Q: The target is a bacterial ubiquitin Mut7-C domain-containing protein: MRVQVRLHASLRKYLPPDALDDTVVVELKPGATVADAIAALRIPPNHAKIAVVDGKQSDLEAPLEEGQQLSLFPPLAGGC

The starting binder is an antibody Fv: VH: QVQLVQSGAEVKKPGASVKVSCKASGYTFTFFRINWVRQAPGQGLEWMGWIYPLSGKTNYAQKVQGRVTMTADTSTSTAYMDLRSLRSDDTAVYYCARQDVVVVYDNKDPDIVWGQGTTVTVSS VL: DIVMTQTPLSLSVTPGQPASISCKSSQSLVDSFGDTYLYWYLQKPGQPPQLLIYEGSNRASGVPDRFSGSGSGTDFTLKISRVEAEDVGIYYCMQDMQLLLTFGQGTKVEIK

Backbone model:
């Protein structure tokens, strides 16, 4: 399955050099999760804490589906 | 070099437990699932489940659900499979296998790496 | 669960002759983009499985061109154009859709 992953804020440093619009396509086996997409981009586990799939906030362990749009955000600045 | 090195052979009695280890090297341990697959003498390959070391999440095959615990120690890059209440039909070679969930367009070889196998014999 | 069925379960082949092994799945192993999640393995005695074919038809590195995979959907075939003595062992088809590994029963290939 193919998932479009948009990286926001500090996560953009993990984009490949040829990425357009801060977006990379990740091809994953069916059944792969948001956490699998994070790992596929070699993003450290603590750096991507907020996931939005097709405009709705998602669990990191939620399975992904073909053609979904995944946006990843770093953790919010320190727990105030 | 990606490598999975498993613990040595075990001989157990029915009702005992066995814990097989699988030490990973040559890659970032937390990024890949470790699967456990067993093969009874003269039989085919049977999937037992996987563990995702990043989260500790597991998925167990129905046949072993309730008797198996898979764990991972990220500080030593080692996965473990603990099978309890052993029966004679648990006699098998147990393999760990690293599974890559990424399909890369420019790479023709999917990256499943197998351990060497651990023989577990359950006999009275 | 996806059920994988191999035929035949045993095959005795004269050296230099062709061999063909069938694998049928209970569900399609091809996604909407045409990617195929079927693999062929050879297991030699006392060794872990060795990958021969990935994605239904692609030979893994170092696999001789006498091995070929074909098929689509639920029906897949491994062909060996000329069987050699080093090809003896048990052949498995495997699928990994939904990250669950399911194997066929195995086909034992022997030289007669």
């Amino acid at each position: 399955m193919r998932v479009q992953v948009r990286l926001h804020a500090s996560l953009r440093k993990y984009l490949p050099p040829d990425a357009l619009d801060d977006t990379v396509v990740v091809e994953l086996k069916p059944g792969a999760t948001v956490a699998d997409a994070i790992a596929a981009l070699r993003i450290p586990p603590n750096h991507a804490k907020i996931a939005v799939v097709d405009g709705k906030q998602s669990d990191l362990e939620a399975p992904l589906e073909e053609g979904q749009q995944l946006s990843l955000f770093p953790p919010l600045a320190g727990g105030c | 070099q990606v490598q999975l090195v498993q613990s040595g052979a075990e001989v157990k009695k029915p009702g005992a437990s066995v814990k097989v280890s699988c030490k990973a090297s040559g890659y970032t341990f937390t990024f890949f699932r470790i699967n456990w697959v067993r093969q009874a003498p003269g039989q085919g390959l049977e999937w037992m489940g996987w563990i995702y070391p990043l989260s500790g999440k597991t998925n167990y095959a129905q046949k072993v659900q309730g008797r198996v615990t898979m764990t991972a120690d990220t500080s030593t890059s080692t996965a473990y499979m603990d099978l309890r209440s052993l029966r004679s039909d648990d006699t098998a070679v147990y393999y760990c296998a690293r599974q890559d969930v990424v399909v890369v367009y420019d790479n023709k070889d999917p990256d499943i790496v197998w351990g060497q196998g651990t023989t577990v014999t359950v006999s009275s | 669960d996806i059920v994988m069925t191999q035929t035949p379960l045993s095959l005795s082949v004269t050296p230099g002759q062709p061999a063909s092994i069938s694998c049928k799945s209970s569900q399609s192993l091809v996604d909407s983009f045409g990617d195929t999640y079927l693999y062929w393995y050879l297991q030699k005695p006392g060794q872990p499985p060795q990958l021969l074919i990935y994605e239904g038809s692609n030979r893994a590195s170092g696999v001789p061109d006498r091995f070929s995979g074909s098929g689509s959907g639920t029906d897949f075939t491994l062909k060996i154009s000329r069987v050699e003595a080093e090809d003896v062992g048990i052949y498995y088809c495997m699928q990994d859709m939904q990250l669950l590994l399911t194997f066929g029963q195995g086909t034992k290939v022997e030289i007669k």

Where is the site?

A: It spans the target's helical stretch from Ala35 to Ala40, strand residues including Arg2 and Glu27, and loops bearing Lys29, Pro30, Arg42 to Pro45, and Glu66. Binder residues are marked HC (heavy chain) or LC (light chain), unmarked residues are the target's, and each chain is numbered sequentially. All structures and outcomes here are computed predictions, untested by experiment.

Q: The starting design has no reliable pose to read contacts from. Is a variant with phenylalanine in place of HC Leu54 worth synthesizing for tighter binding?

A: Likely yes: predicted binding is far better, and it becomes the reference for further swaps. The ring lies against Ala35, Ile38, Ala39, Pro44 and Pro45, probably filling a hydrophobic patch between helix and loop.

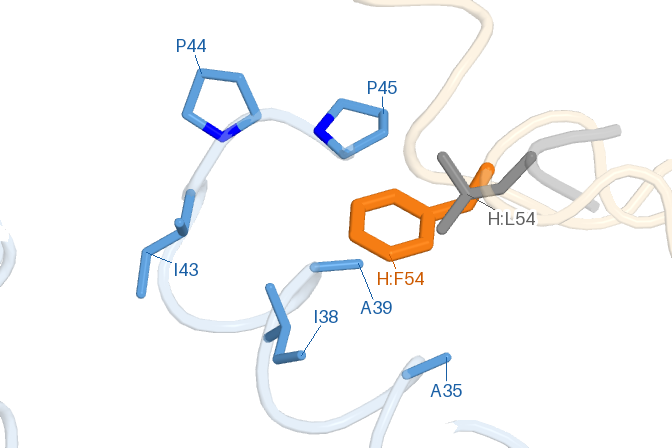
Phenylalanine (orange) in place of HC Leu54 (gray), with target residues in blue, including Ala35, Ile38, Ala39 and Pro45. Dashes in these pictures mark polar contacts in a single prediction; the text follows the consensus of the predictions, so the two can differ.

Q: HC Val103 shares a backbone hydrogen bond with Glu27 and rests against Glu27, Leu28 and Lys29. With serine in its place, would binding stay the same?

A: No, it is predicted to fall sharply. No dependable pose remains. Valine favors an extended backbone, so serine may weaken both the strand pairing and the packing.

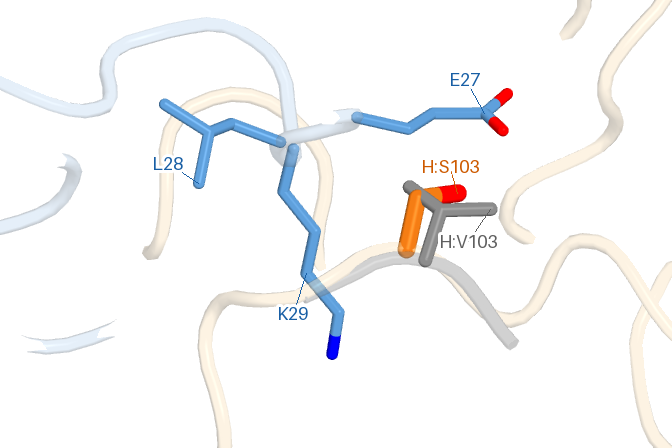
Serine in place of HC Val103, with Glu27, Leu28 and Lys29.

Q: HC Val101 touches Asp36 and bonds backbone to backbone with Lys29, as LC Gln98 does with Pro30. Is serine in place of HC Val101, plus tyrosine in place of LC Gln98, an improvement or a regression?

A: A predicted improvement, and both swaps join the reference. The backbone bonds persist, serine adds a hydrogen bond to Asp36, and tyrosine leans on Pro30. LC Leu99 trades Gly31 for Lys29 and Ala32, while LC Tyr39 loses its hydrogen bond to Lys29. Either swap could account for the gain.

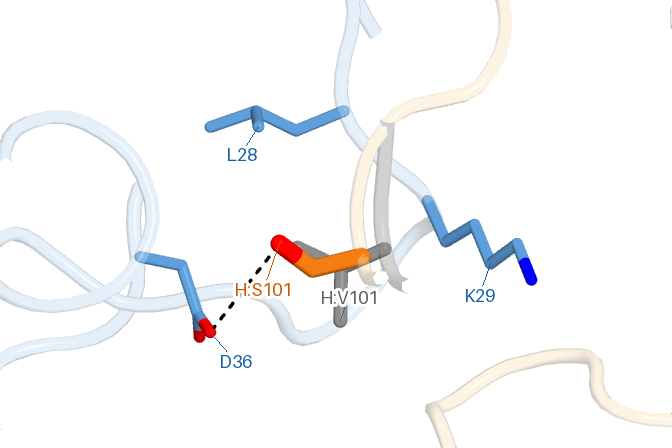
Serine in place of HC Val101, with Leu28, Lys29 and Asp36.

Q: HC Val102 sits against Ala40. True or false: serine in its place would boost affinity.

A: False; predicted affinity goes down. Serine only grazes Ala40 and Glu27 through Lys29, suggesting that valine's nonpolar bulk is useful here.

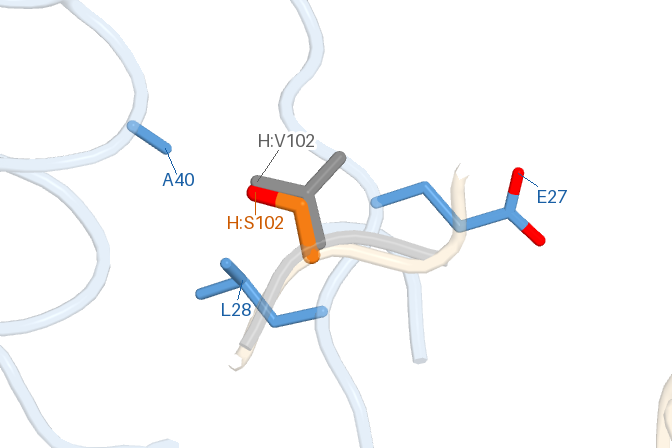
Serine in place of HC Val102, with Glu27, Leu28 and Ala40.

Q: LC Tyr37 lies against Lys29 and Pro30. Would arginine in its place make the binder better?

A: Probably not; computed binding looks unchanged, so the reference stays. The binder takes another pose, with arginine forming a salt bridge to Asp18. That may offset the lost ring contacts.

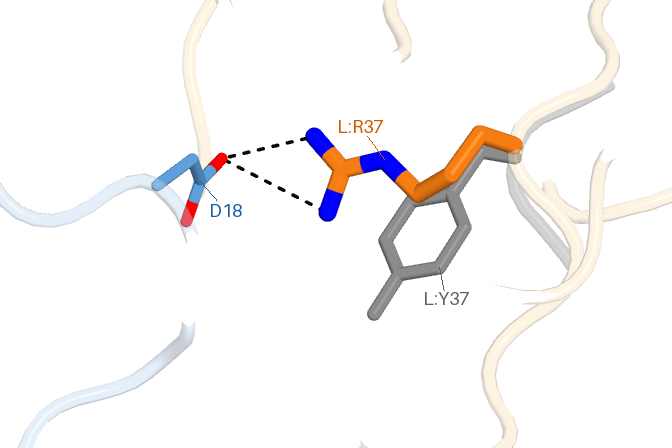
Arginine in place of LC Tyr37, with Asp18, the old binder overlaid on the new pose.

Q: HC Phe32 just brushes Arg42, while LC Asp96 sits against Lys29 in a salt bridge. With glutamate in place of HC Phe32 and tryptophan in place of LC Asp96, how does binding compare?

A: It is predicted to be far worse than the reference, and no trustworthy pose emerges. Removing a countercharge for Lys29 is a plausible cause, but the two swaps' effects cannot be separated.

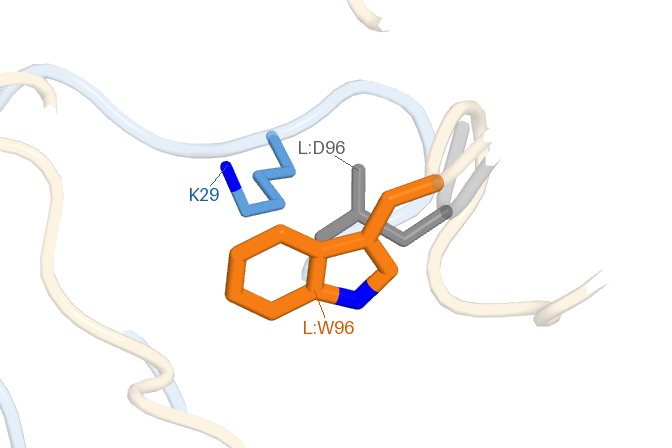
Tryptophan in place of LC Asp96, with Lys29.

Q: LC Leu99 contacts Lys29 and Ala32. Is a variant with glycine in its place worth making?

A: No, it is expected to bind much worse. The pose changes, leaving glycine in faint contact with Asp18. Losing leucine's packing and loosening the loop may both unseat the binder.

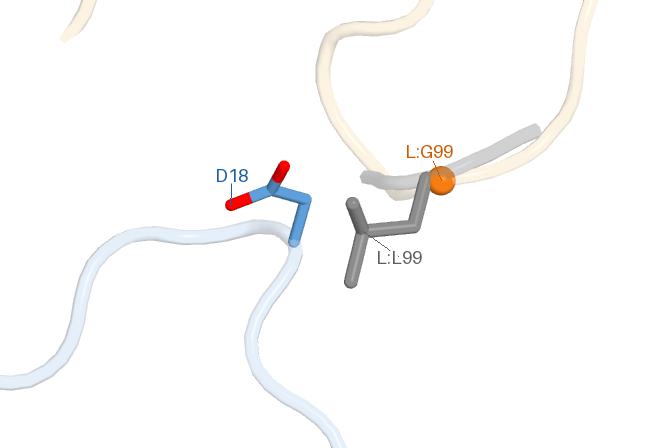
Glycine in place of LC Leu99, with Asp18, the old binder overlaid on the new pose.

Q: HC Tyr52 presses against Asp36 and hydrogen-bonds to it; HC Tyr105 has no consistent contact. With methionine in place of HC Tyr52 and tryptophan in place of HC Tyr105, would binding hold level?

A: No, modelled binding drops steeply. Methionine scarcely reaches Asp36 and Ala39, and tryptophan finds no lasting partner, though HC Thr30 picks up Pro45. The lost hydroxyl bond to Asp36 may matter, but the tryptophan could also contribute.

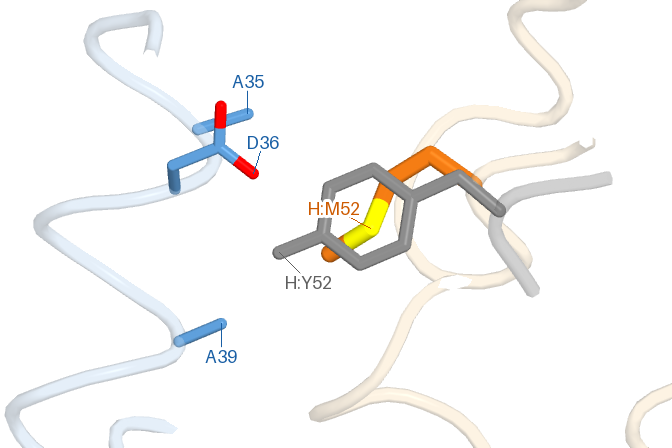
Methionine in place of HC Tyr52, with Ala35, Asp36 and Ala39.

Q: HC Phe54 covers Ala35, Ile38, Ala39, Pro44 and Pro45. Is leucine back in its place an improvement or a regression?

A: A large predicted regression. Leucine keeps only Ala35 and Pro45. Being hydrophobic seems insufficient: the patch apparently needs the ring's breadth.

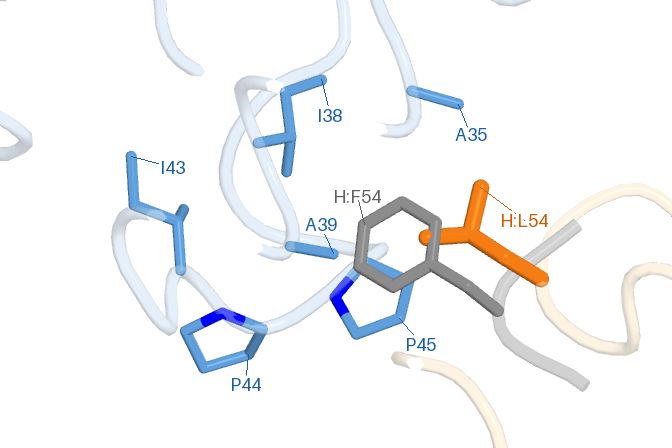
Leucine in place of HC Phe54, with Ala35, Ile38, Ala39, Pro44 and Pro45.

Q: LC Tyr98 meets Pro30 through packing and a backbone hydrogen bond. True or false: leucine in its place would raise affinity.

A: False; computed affinity falls. The backbone bond survives but the packing goes, consistent with the way flat aromatic rings stack on proline.

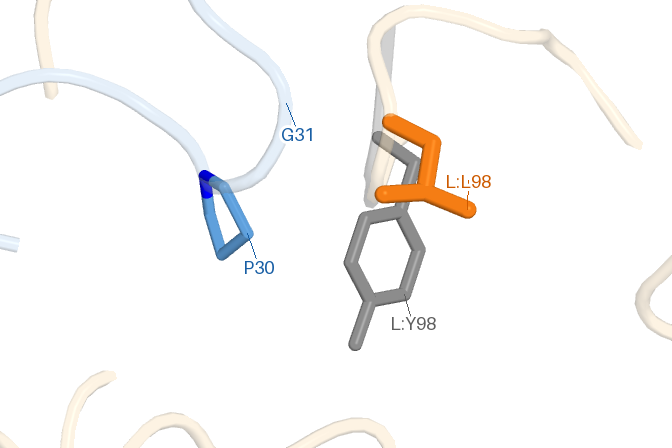
Leucine in place of LC Tyr98, with Pro30 and Gly31.

Q: HC Phe32 hardly reaches Arg42. Would tryptophan in its place make the binder better?

A: Probably not; it looks far worse in the prediction. Tryptophan does settle against Arg42, so the contacts don't explain the loss.

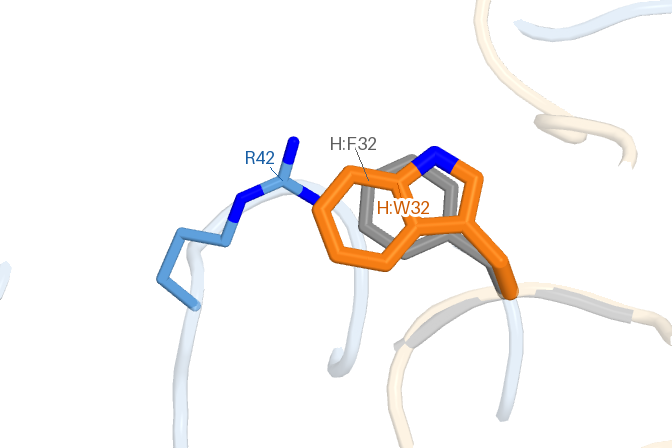
Tryptophan in place of HC Phe32, with Arg42.

Q: LC Phe33 rests on Arg2 and Glu66. With asparagine in its place, how does the variant compare?

A: It is predicted to bind better and becomes the reference. Asparagine keeps the Arg2 contact and hydrogen-bonds to Glu66. A neutral, polar amide probably suits this charged surface better than a nonpolar ring.

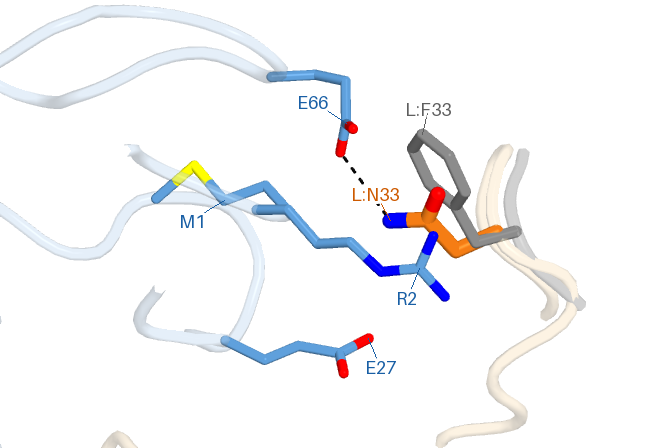
Asparagine in place of LC Phe33, with Met1, Arg2, Glu27 and Glu66.

Q: HC Phe54 spans the hydrophobic patch, and LC Asn33 engages Arg2 and Glu66. Is serine in place of HC Phe54, with aspartate in place of LC Asn33, worth synthesizing?

A: No, expected binding is far weaker. Serine retains only Pro45. Aspartate touches Met1 and Arg2 and bonds to their backbone, but sits near the like charges of Glu27 and Glu66. New hydrogen bonds from HC Tyr52 and LC Asp31 to the backbone of Ala35 and Met1, respectively, don't compensate. Lost packing and repulsion may both contribute.

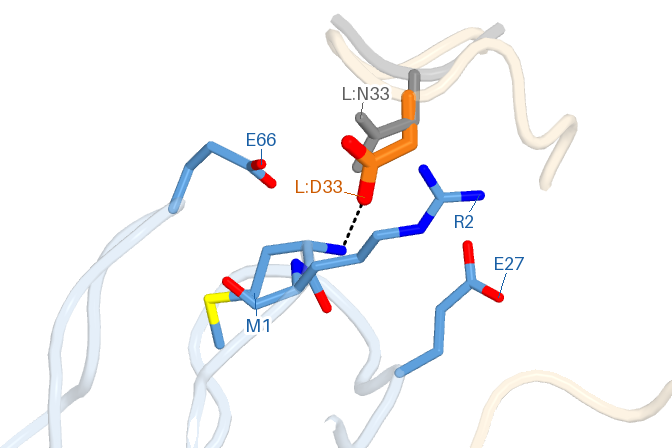
Aspartate in place of LC Asn33, with Met1, Arg2, Glu27 and Glu66.

Q: HC Val104 makes no persistent contact. If isoleucine in its place were the only difference, would binding remain the same?

A: Yes, predicted binding is about the same, and the reference keeps valine. Isoleucine also lacks a regular partner, which probably explains the indifference.

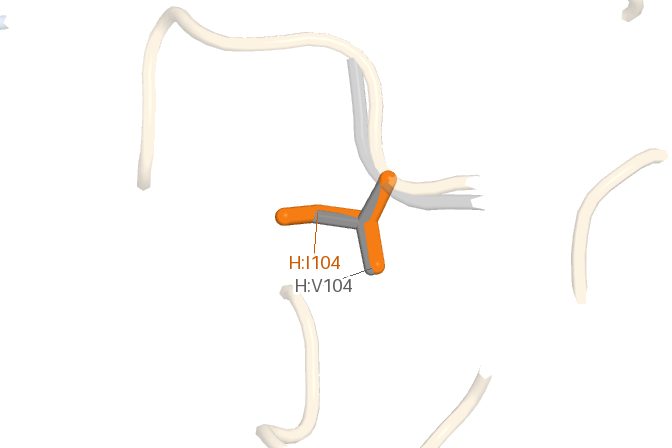
Isoleucine in place of HC Val104, with no target residue near enough to show.

Q: HC Phe32 skims Arg42, and HC Val103 lies along Glu27 to Lys29, backbone-bonded to Glu27. Is tyrosine in place of HC Phe32, with aspartate in place of HC Val103, an improvement or a regression?

A: A severe regression in modelled binding. Both engage Arg42, tyrosine by a hydrogen bond and aspartate by a salt bridge. However, valine's strand contacts vanish, and HC Tyr105 loses a contact with Glu27. Losing the strand may outweigh the new bonds, though neither swap is isolated.

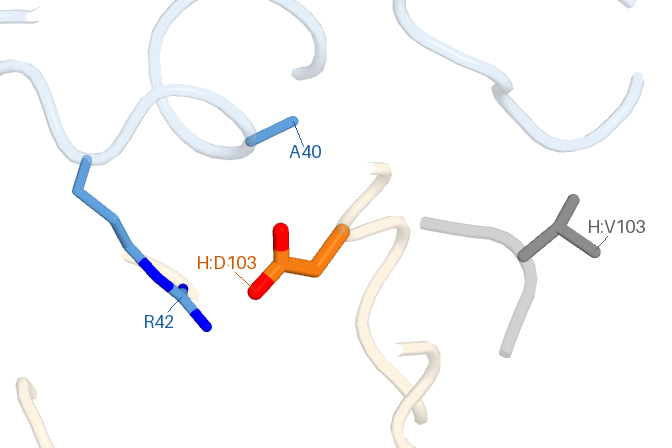
Aspartate in place of HC Val103, with Ala40 and Arg42, the old binder overlaid on the new pose.

Q: Which design comes out best?

A: The one carrying HC Phe54, HC Ser101, LC Asn33 and LC Tyr98. It has a confidently modelled interface and is predicted to bind far better than the start: VH: QVQLVQSGAEVKKPGASVKVSCKASGYTFTFFRINWVRQAPGQGLEWMGWIYPFSGKTNYAQKVQGRVTMTADTSTSTAYMDLRSLRSDDTAVYYCARQDSVVVYDNKDPDIVWGQGTTVTVSS VL: DIVMTQTPLSLSVTPGQPASISCKSSQSLVDSNGDTYLYWYLQKPGQPPQLLIYEGSNRASGVPDRFSGSGSGTDFTLKISRVEAEDVGIYYCMQDMYLLLTFGQGTKVEIK

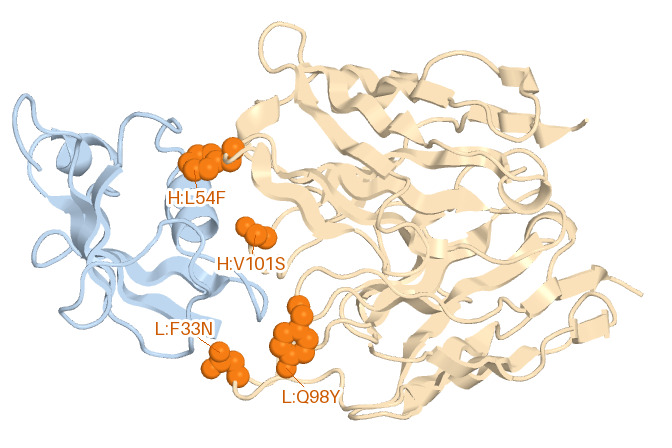
The final complex, with the target pale blue, the binder pale orange and the changed side chains as orange spheres.

Q: What does this target want from a binder?

A: The predictions favor aromatic rings at HC position 54, over the hydrophobic patch, and LC position 98, against Pro30. They also favor nonpolar packing from HC Val102, HC Val103 and LC Leu99, with backbone pairing to Glu27 and Lys29, and a neutral hydrogen-bond donor at LC position 33.

In the best model, Asp36 is met by HC Arg33, HC Tyr52 and HC Ser101, and Lys29 by HC Asp111 and LC Asp96, though their individual contributions are unresolved.

The predictions argue against shrinking the hydrophobic anchors or enlarging HC Phe32 and, less certainly, against placing an acid near Glu27 and Glu66. A new hydrogen bond or salt bridge is not expected to help when it comes at the cost of those anchors.